Interviewer: An isoleucine in the last helix of our target, a BTB domain-containing protein from Triticeae, is surrounded by side chains of the starting minibinder.

The target reads: MAQLFGPMREGTTAAAIQIQDMEPDIFKALLGFVYTDLMPEMEAEREAEVEEGGADEVTWLRHLLAAADRFDLQRLKSMCEERLLEHIDLSSVSAILAVAAQLQCCGLREACLEFLKVQSAADLGEVMATSDWEHIGATDHSVLNQLIAKLASKV

The binder starts as: SNESERELTVTVEIIKKGDTITVIKRFYKKDGSEYQTLTETGDKEDDPEVYEIAMNKALKFLIKLKQ

A model of the two together, with the target as the first chain:
Amino acid sequence: MAQLFGPMREGTTAAAIQIQDMEPDIFKALLGFVYTDLMPEMEAEREAEVEEGGADEVTWLRHLLAAADRFDLQRLKSMCEERLLEHIDLSSVSAILAVAAQLQCCGLREACLEFLKVQSAADLGEVMATSDWEHIGATDHSVLNQLIAKLASKV
Amino acid sequence: SNESERELTVTVEIIKKGDTITVIKRFYKKDGSEYQTLTETGDKEDDPEVYEIAMNKALKFLIKLKQ
Repeated sequence: MAQLFGPMREGTTAAAIQIQDMEPDIFKALLGFVYTDLMPEMEAEREAEVEEGGADEVTWLRHLLAAADRFDLQRLKSMCEERLLEHIDLSSVSAILAVAAQLQCCGLREACLEFLKVQSAADLGEVMATSDWEHIGATDHSVLNQLIAKLASKV
Repeated sequence: SNESERELTVTVEIIKKGDTITVIKRFYKKDGSEYQTLTETGDKEDDPEVYEIAMNKALKFLIKLKQ
């Protein structure tokens, strides 16, 4: 029985205060995890904001990962990391690497770097041109140094 | 073989003198001989920017080698 999140009683003041920092669907996902110990699923209502291509599951997972880290929910954090590993691709890798560096998710970071290590020169150039990439360089030099070392070892 | 000569290691050296900062990245061949040196210098007050330029320069260099 988790007493960490007041919204289990619906509409309590403590729950409302915590929700101010968090999207409602992320908060519902945290509650679902606390009660069931199962990985939450993204709700259809979140998809309305990105109707063009359906759900941006990576963005949802990144937010859920950050929430799990903030509330020290180690199992949920590990589950989010495993799901993000499955979503690493050219369009997502910069965003996933950024959150992995920020939250010190070493396994997820290493997976992103190994993914980048094997990409073509053209694909690497395209990844580096994204706005998410700019945030990596600004916040954590150790990640870029690690990537440089990995790319150098394979030239 | 030629594959071993394309395996590079990299070091970084940072020199702060007066009002300048210099970031030096050195790439070495497997045998320890120097392959390439990349240098970026700027004002010490722009330290994070000089670092970012140096890192991106090294990445672009490596991407060209993959072609």

How do they meet?

Designer: That isoleucine is Ile148. The binder's helix and strands close around it, while an early loop follows the target's tail to Val155. Here, residues numbered above 100 are the target's and the rest are the binder's. All structures and outcomes are computed, and no experiment supports the statements about binding.

Interviewer: What does M55Q do in the binder's helix?

Designer: Predicted binding is improved, making this the current lead. Methionine rests against Leu144, Asn145 and Ile148. Glutamine keeps the Leu144 contact and hydrogen-bonds to Asn145, so an amide seems to suit this partly polar spot.

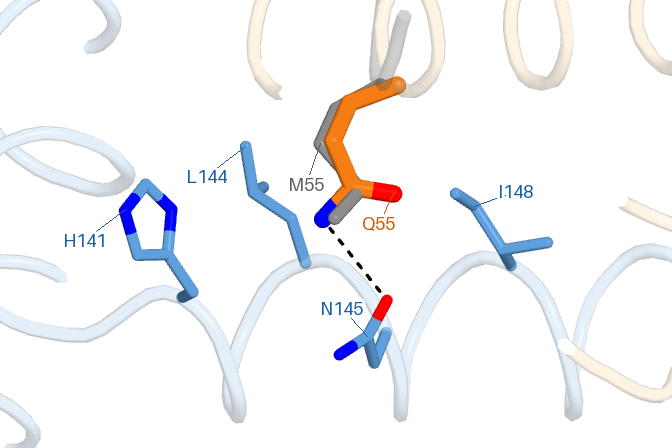
M55Q beside His141, Leu144, Asn145 and Ile148, with the old side chain gray, the new one orange and target residues blue. The close-ups each come from a single predicted structure, whose polar contacts are dashed; the text follows the consensus of the predictions, so the two can differ.

Interviewer: How about S4R with V10A?

Designer: The modelled interface deteriorates sharply, leaving no reliable pose. Ser4 only grazes Val155, but Val10, on the first strand, covers Ile148 and Ala149. Alanine may be too small there, though the arginine could also be responsible.

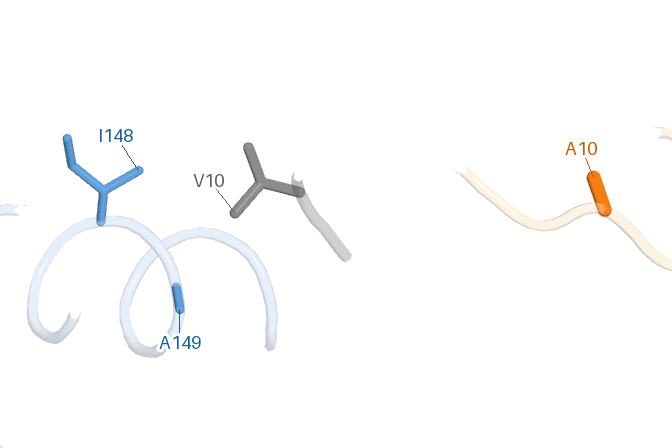
V10A with the target's Ile148 and Ala149.

Interviewer: And E5M with Q55M?

Designer: This candidate is predicted to weaken binding. Position 5 goes from brushing Val155 to no lasting contact. Met55 regains its old packing, but both Gln55's hydrogen bond to Asn145 and one from Tyr51 disappear, which again argues for glutamine.

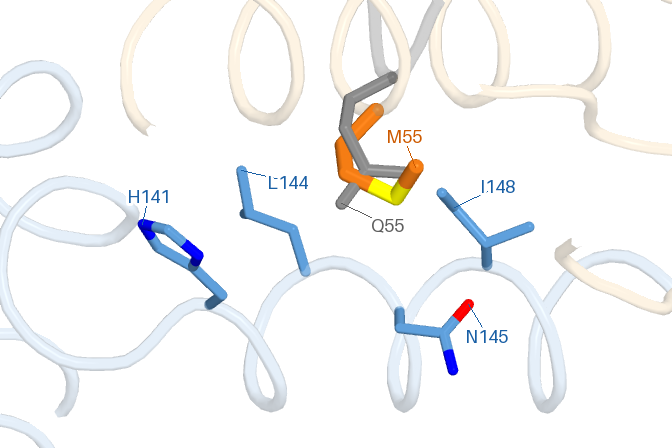
Q55M near His141, Leu144, Asn145 and Ile148.

Interviewer: What about S4W, E7T, L8A and Q55L?

Designer: Predicted binding is greatly reduced, and the binder cannot be placed with confidence. In the current lead, Glu7 touches Ser153 and Leu8 lies against Ala152 and Val155. Alanine would shrink that nonpolar cover, and Leu55 cannot hydrogen-bond to Asn145, but the changes cannot be judged separately.

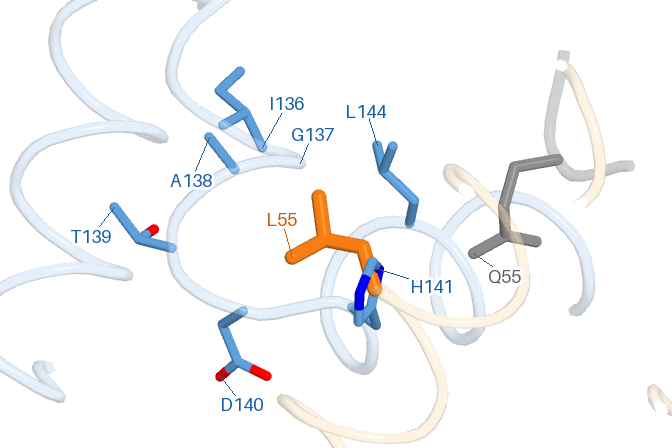
Q55L beside the target stretch from Ile136 to His141, and Leu144.

Interviewer: Suppose the loop takes E3Q and R6D?

Designer: The modelled interaction gets weaker. Position 3 stays out of steady contact. Arg6 packs against Val155 and shares a backbone hydrogen bond with it, whereas aspartate only skims Lys154 and Val155. Gln55 gains Ile148, but Val10, Leu62 and Lys66 lose contacts. A short, charged side chain probably fits the tail poorly.

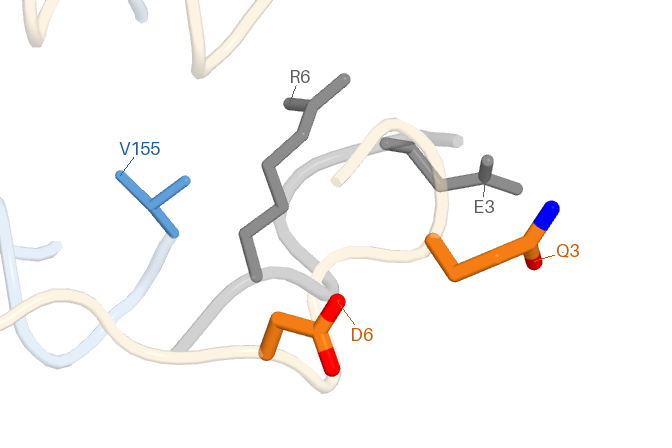
R6D and E3Q with the target's Val155.

Interviewer: What happens with E5F and Q55M?

Designer: The pair is predicted to diminish binding severely, with no dependable pose. Removing the Gln55 amide probably contributes, yet the drop is milder when methionine occupies position 5. That implicates phenylalanine, although Glu5's faint contact with Val155 does not explain why.

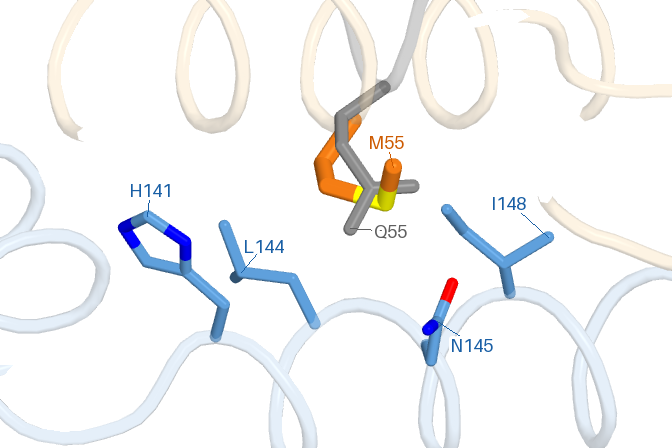
Q55M among His141, Leu144, Asn145 and Ile148.

Interviewer: And V10P with E52Q?

Designer: The modelled interface improves greatly, and this becomes the current lead. Proline keeps valine's contacts with Ile148 and Ala149, and its compact ring also reaches Ala152. On the helix, Glu52 has no steady partner, while glutamine, which can donate a hydrogen bond, finds the backbone of Glu134. Asn56 also bonds to Trp133 and Gln55 meets Ile148, although Leu8 and Lys66 give up contacts. Either change, or both, could account for the gain.

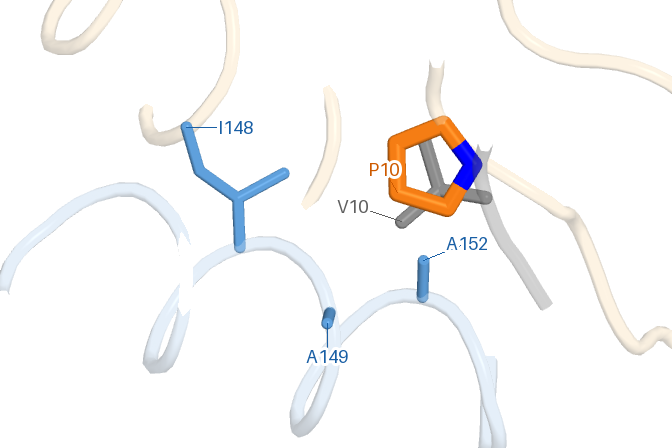
V10P against Ile148, Ala149 and Ala152.

Interviewer: How do E7Y, Q55R, N56Q and L62M fare?

Designer: Predicted binding falls steeply, and no trustworthy pose emerges. Gln55 now bonds to Asn145 and the His141 backbone, Asn56 bonds to Trp133, and Leu62 fits against Ile148, Leu151 and Ala152. Longer side chains might disturb any of these.

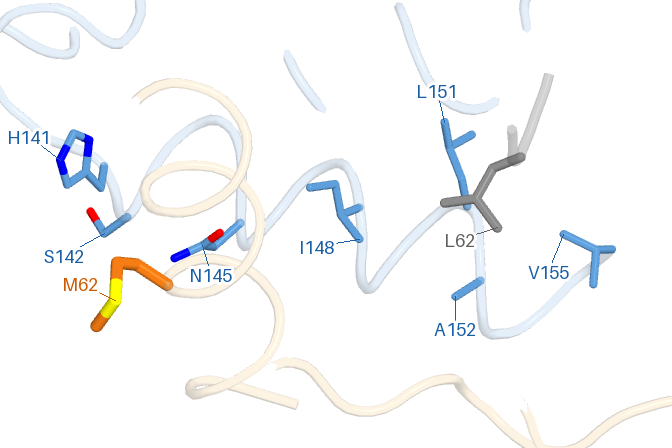
L62M with target residues including Ile148, Leu151, Ala152 and Val155.

Interviewer: What of N56A, K60L, L62F and L65N?

Designer: The modelled interaction gets much weaker, without a convincing pose. Lys60 hardly reaches Met128, so the others look likelier causes. Alanine cannot bond to Trp133, phenylalanine may crowd Leu62's site, and asparagine puts a polar group where Leu65 meets Val155.

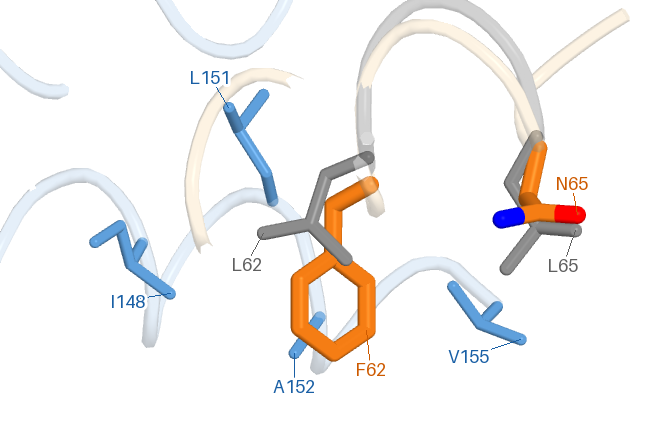
L62F and L65N near Ile148, Leu151, Ala152 and Val155.

Interviewer: Take R6Y, L8F, L65V and K66E.

Designer: Together they are predicted to weaken binding drastically, and the pose is uncertain. Arg6, Leu8 and Leu65 all touch Val155, so adding rings and shortening the leucine at 65 may spoil that fit. Glutamate also reverses the charge of Lys66, which lies loosely by Lys117, Gln119 and Leu151.

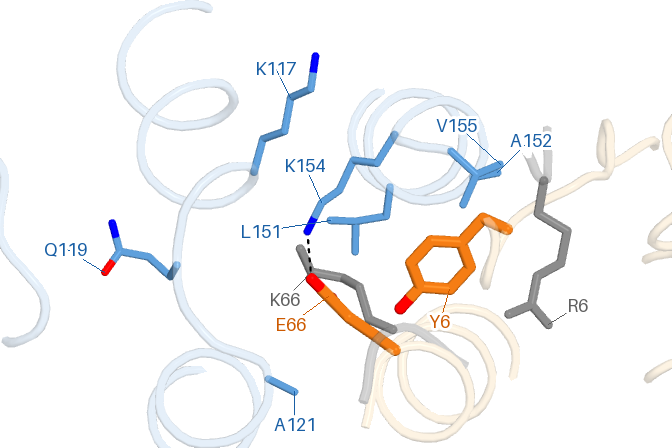
R6Y and K66E with target residues including Lys117, Gln119, Leu151 and Val155.

Interviewer: And E3Y, E7I, K60R and K66F?

Designer: Predicted binding is again far lower, with no settled pose. Apart from Glu7 against Ser153, the original residues touch the target faintly at most, so their contacts do not explain the loss.

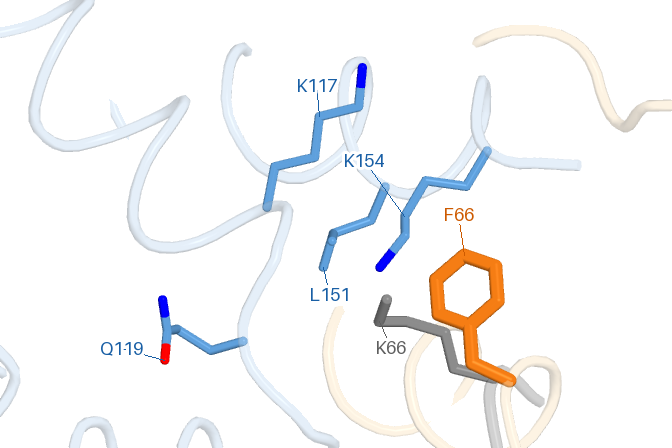
K66F near Lys117, Gln119, Leu151 and Lys154.

Interviewer: What comes of E7G with P10V?

Designer: The modelled interface deteriorates. Valine touches Ile148 but misses proline's Ala149 and Ala152. Glycine loosens the Ser153 contact, and Arg6 stops packing on Val155. Lys66 recovers Gln119 and Leu124 but nears the like-charged Lys154. This supports proline at 10, though glycine's flexibility may also matter.

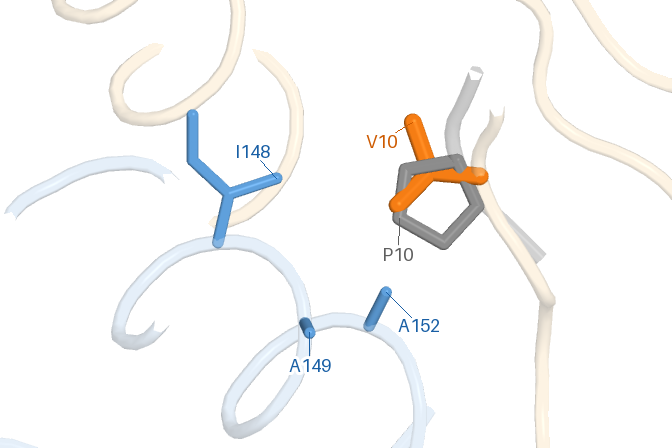
P10V beside Ile148, Ala149 and Ala152.

Interviewer: How about R6L, D47E, P48D and K66M?

Designer: This candidate is predicted to boost binding and takes over as the current lead. Leu6 preserves arginine's packing and backbone bond with Val155, and position 47 still has no steady partner. Asp48 hydrogen-bonds to His141, which proline only grazes. Met66 settles on Ala121 and Leu124, a nonpolar patch that plausibly suits it better than lysine. Glu7 gains a backbone bond to Val155, and Leu8 and Gln52 pick up Ala152 and Ala138, respectively. The Asn56 bond to Trp133 and the Gln67 contact with Ala121 are lost. No single change can take the credit.

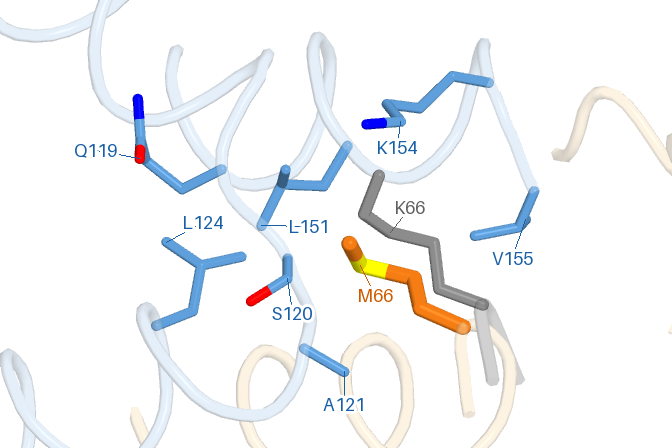
K66M with target residues including Gln119, Ala121, Leu124 and Leu151.

Interviewer: What does E7Q do alone?

Designer: Predicted binding is essentially unchanged, so the current lead stands. Glutamine keeps the hydrogen bond to Val155, which runs between backbones and needs no side-chain charge.

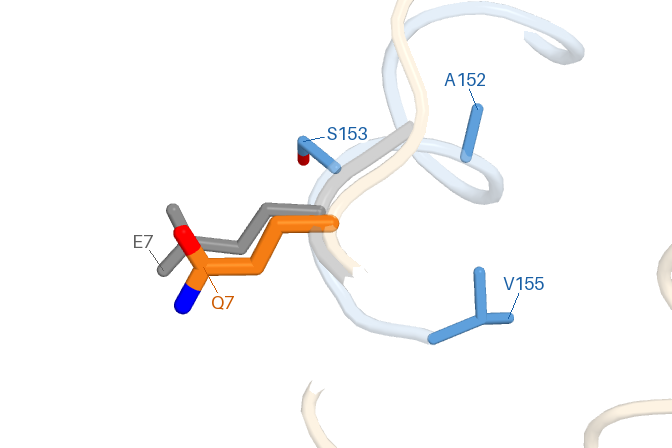
E7Q near Ala152, Ser153 and Val155.

Interviewer: And E7K?

Designer: The modelled interaction stays about as strong, and Glu7 is retained. Lysine loses the backbone bond and just brushes Ala152, Ser153 and Val155, while Leu8 stops packing on Ala152. Charge here appears to matter little.

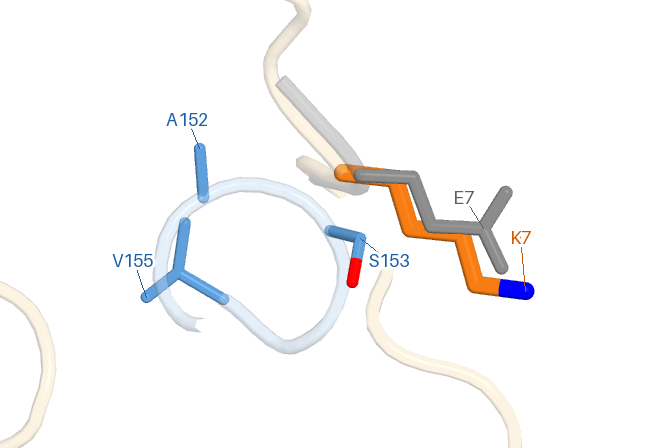
E7K alongside Ala152, Ser153 and Val155.

Interviewer: What about P10F, L59G, L62I and I63M?

Designer: Predicted binding is heavily reduced, and no credible pose remains. All of these sit in the nonpolar heart of the interface. Glycine strips away the side chain that spans Met128, Leu144, Leu147 and Ile148, and may destabilize the helix. Phenylalanine could crowd Pro10's site, while the other changes reshape side chains facing Leu151 and Leu124.

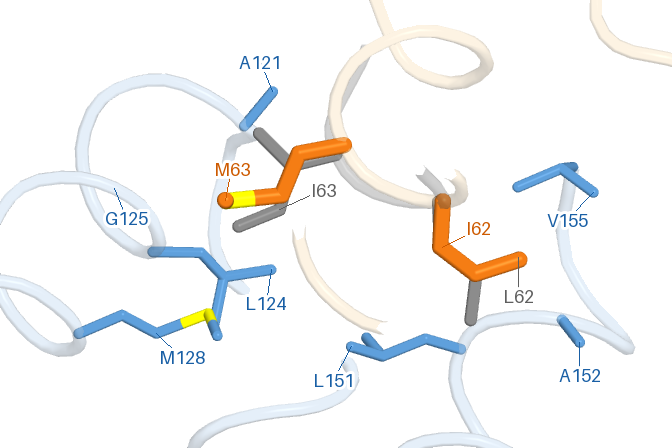
I63M and L62I with target residues including Ala121, Leu124, Met128 and Leu151.

Interviewer: And L6F with A58P?

Designer: The modelled interface deteriorates badly, with no secure pose. Ala58 touches Ile148 from within the helix, where proline would remove a backbone hydrogen bond and could cause a kink. Replacing Leu6 with a ring beside Val155 may contribute too.

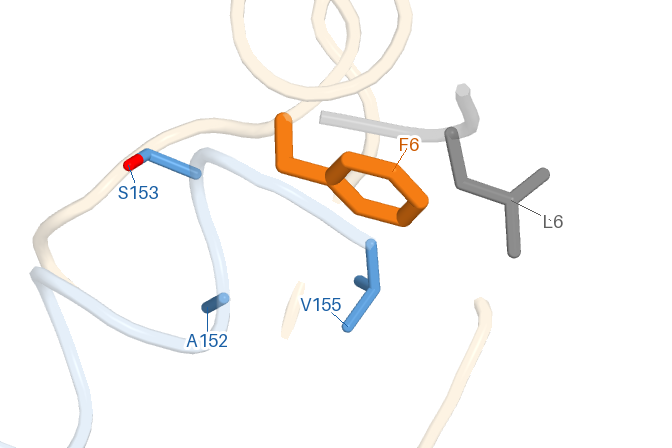
L6F near Ala152, Ser153 and Val155.

Interviewer: Which design comes out best overall?

Designer: The one carrying R6L, V10P, D47E, P48D, E52Q, M55Q and K66M. Its predicted binding is greatly improved over the start, and its interface is modelled with confidence.

Its sequence is: SNESELELTPTVEIIKKGDTITVIKRFYKKDGSEYQTLTETGDKEDEDEVYQIAQNKALKFLIKLMQ

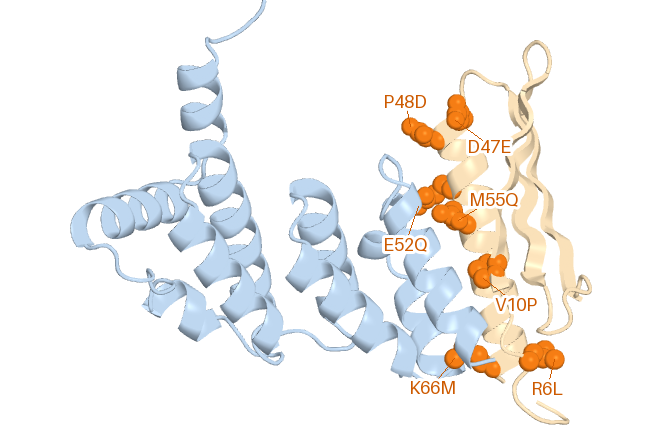
The final complex, with the target pale blue, the binder pale orange and the side chains that differ from the start as orange spheres.

Interviewer: So what does this target want from a binder?

Designer: The predictions favor closely fitted nonpolar side chains around Ile148, supplied by Pro10, Phe27, Ala58, Leu59 and Leu62. Ile63 and Met66 extend that surface over Ala121 and Leu124, while leucines at 6, 8 and 65 cover Val155 and the loop's backbone bonds to the tail.

At the polar edge they favor hydrogen-bonding groups: Gln55, Tyr51 and Lys25 for Asn145, Asp48 for His141, and Gln52 for the backbone of the target's loop, at Ile136 in the final model. Position 7 tolerates glutamate, glutamine or lysine.

They argue against losing the amide at 55. More tentatively, because these changes come in groups, they disfavor aspartate at 6, aromatic rings in the early loop, shrinking or enlarging the core side chains, and glycine or proline in the middle of the helix.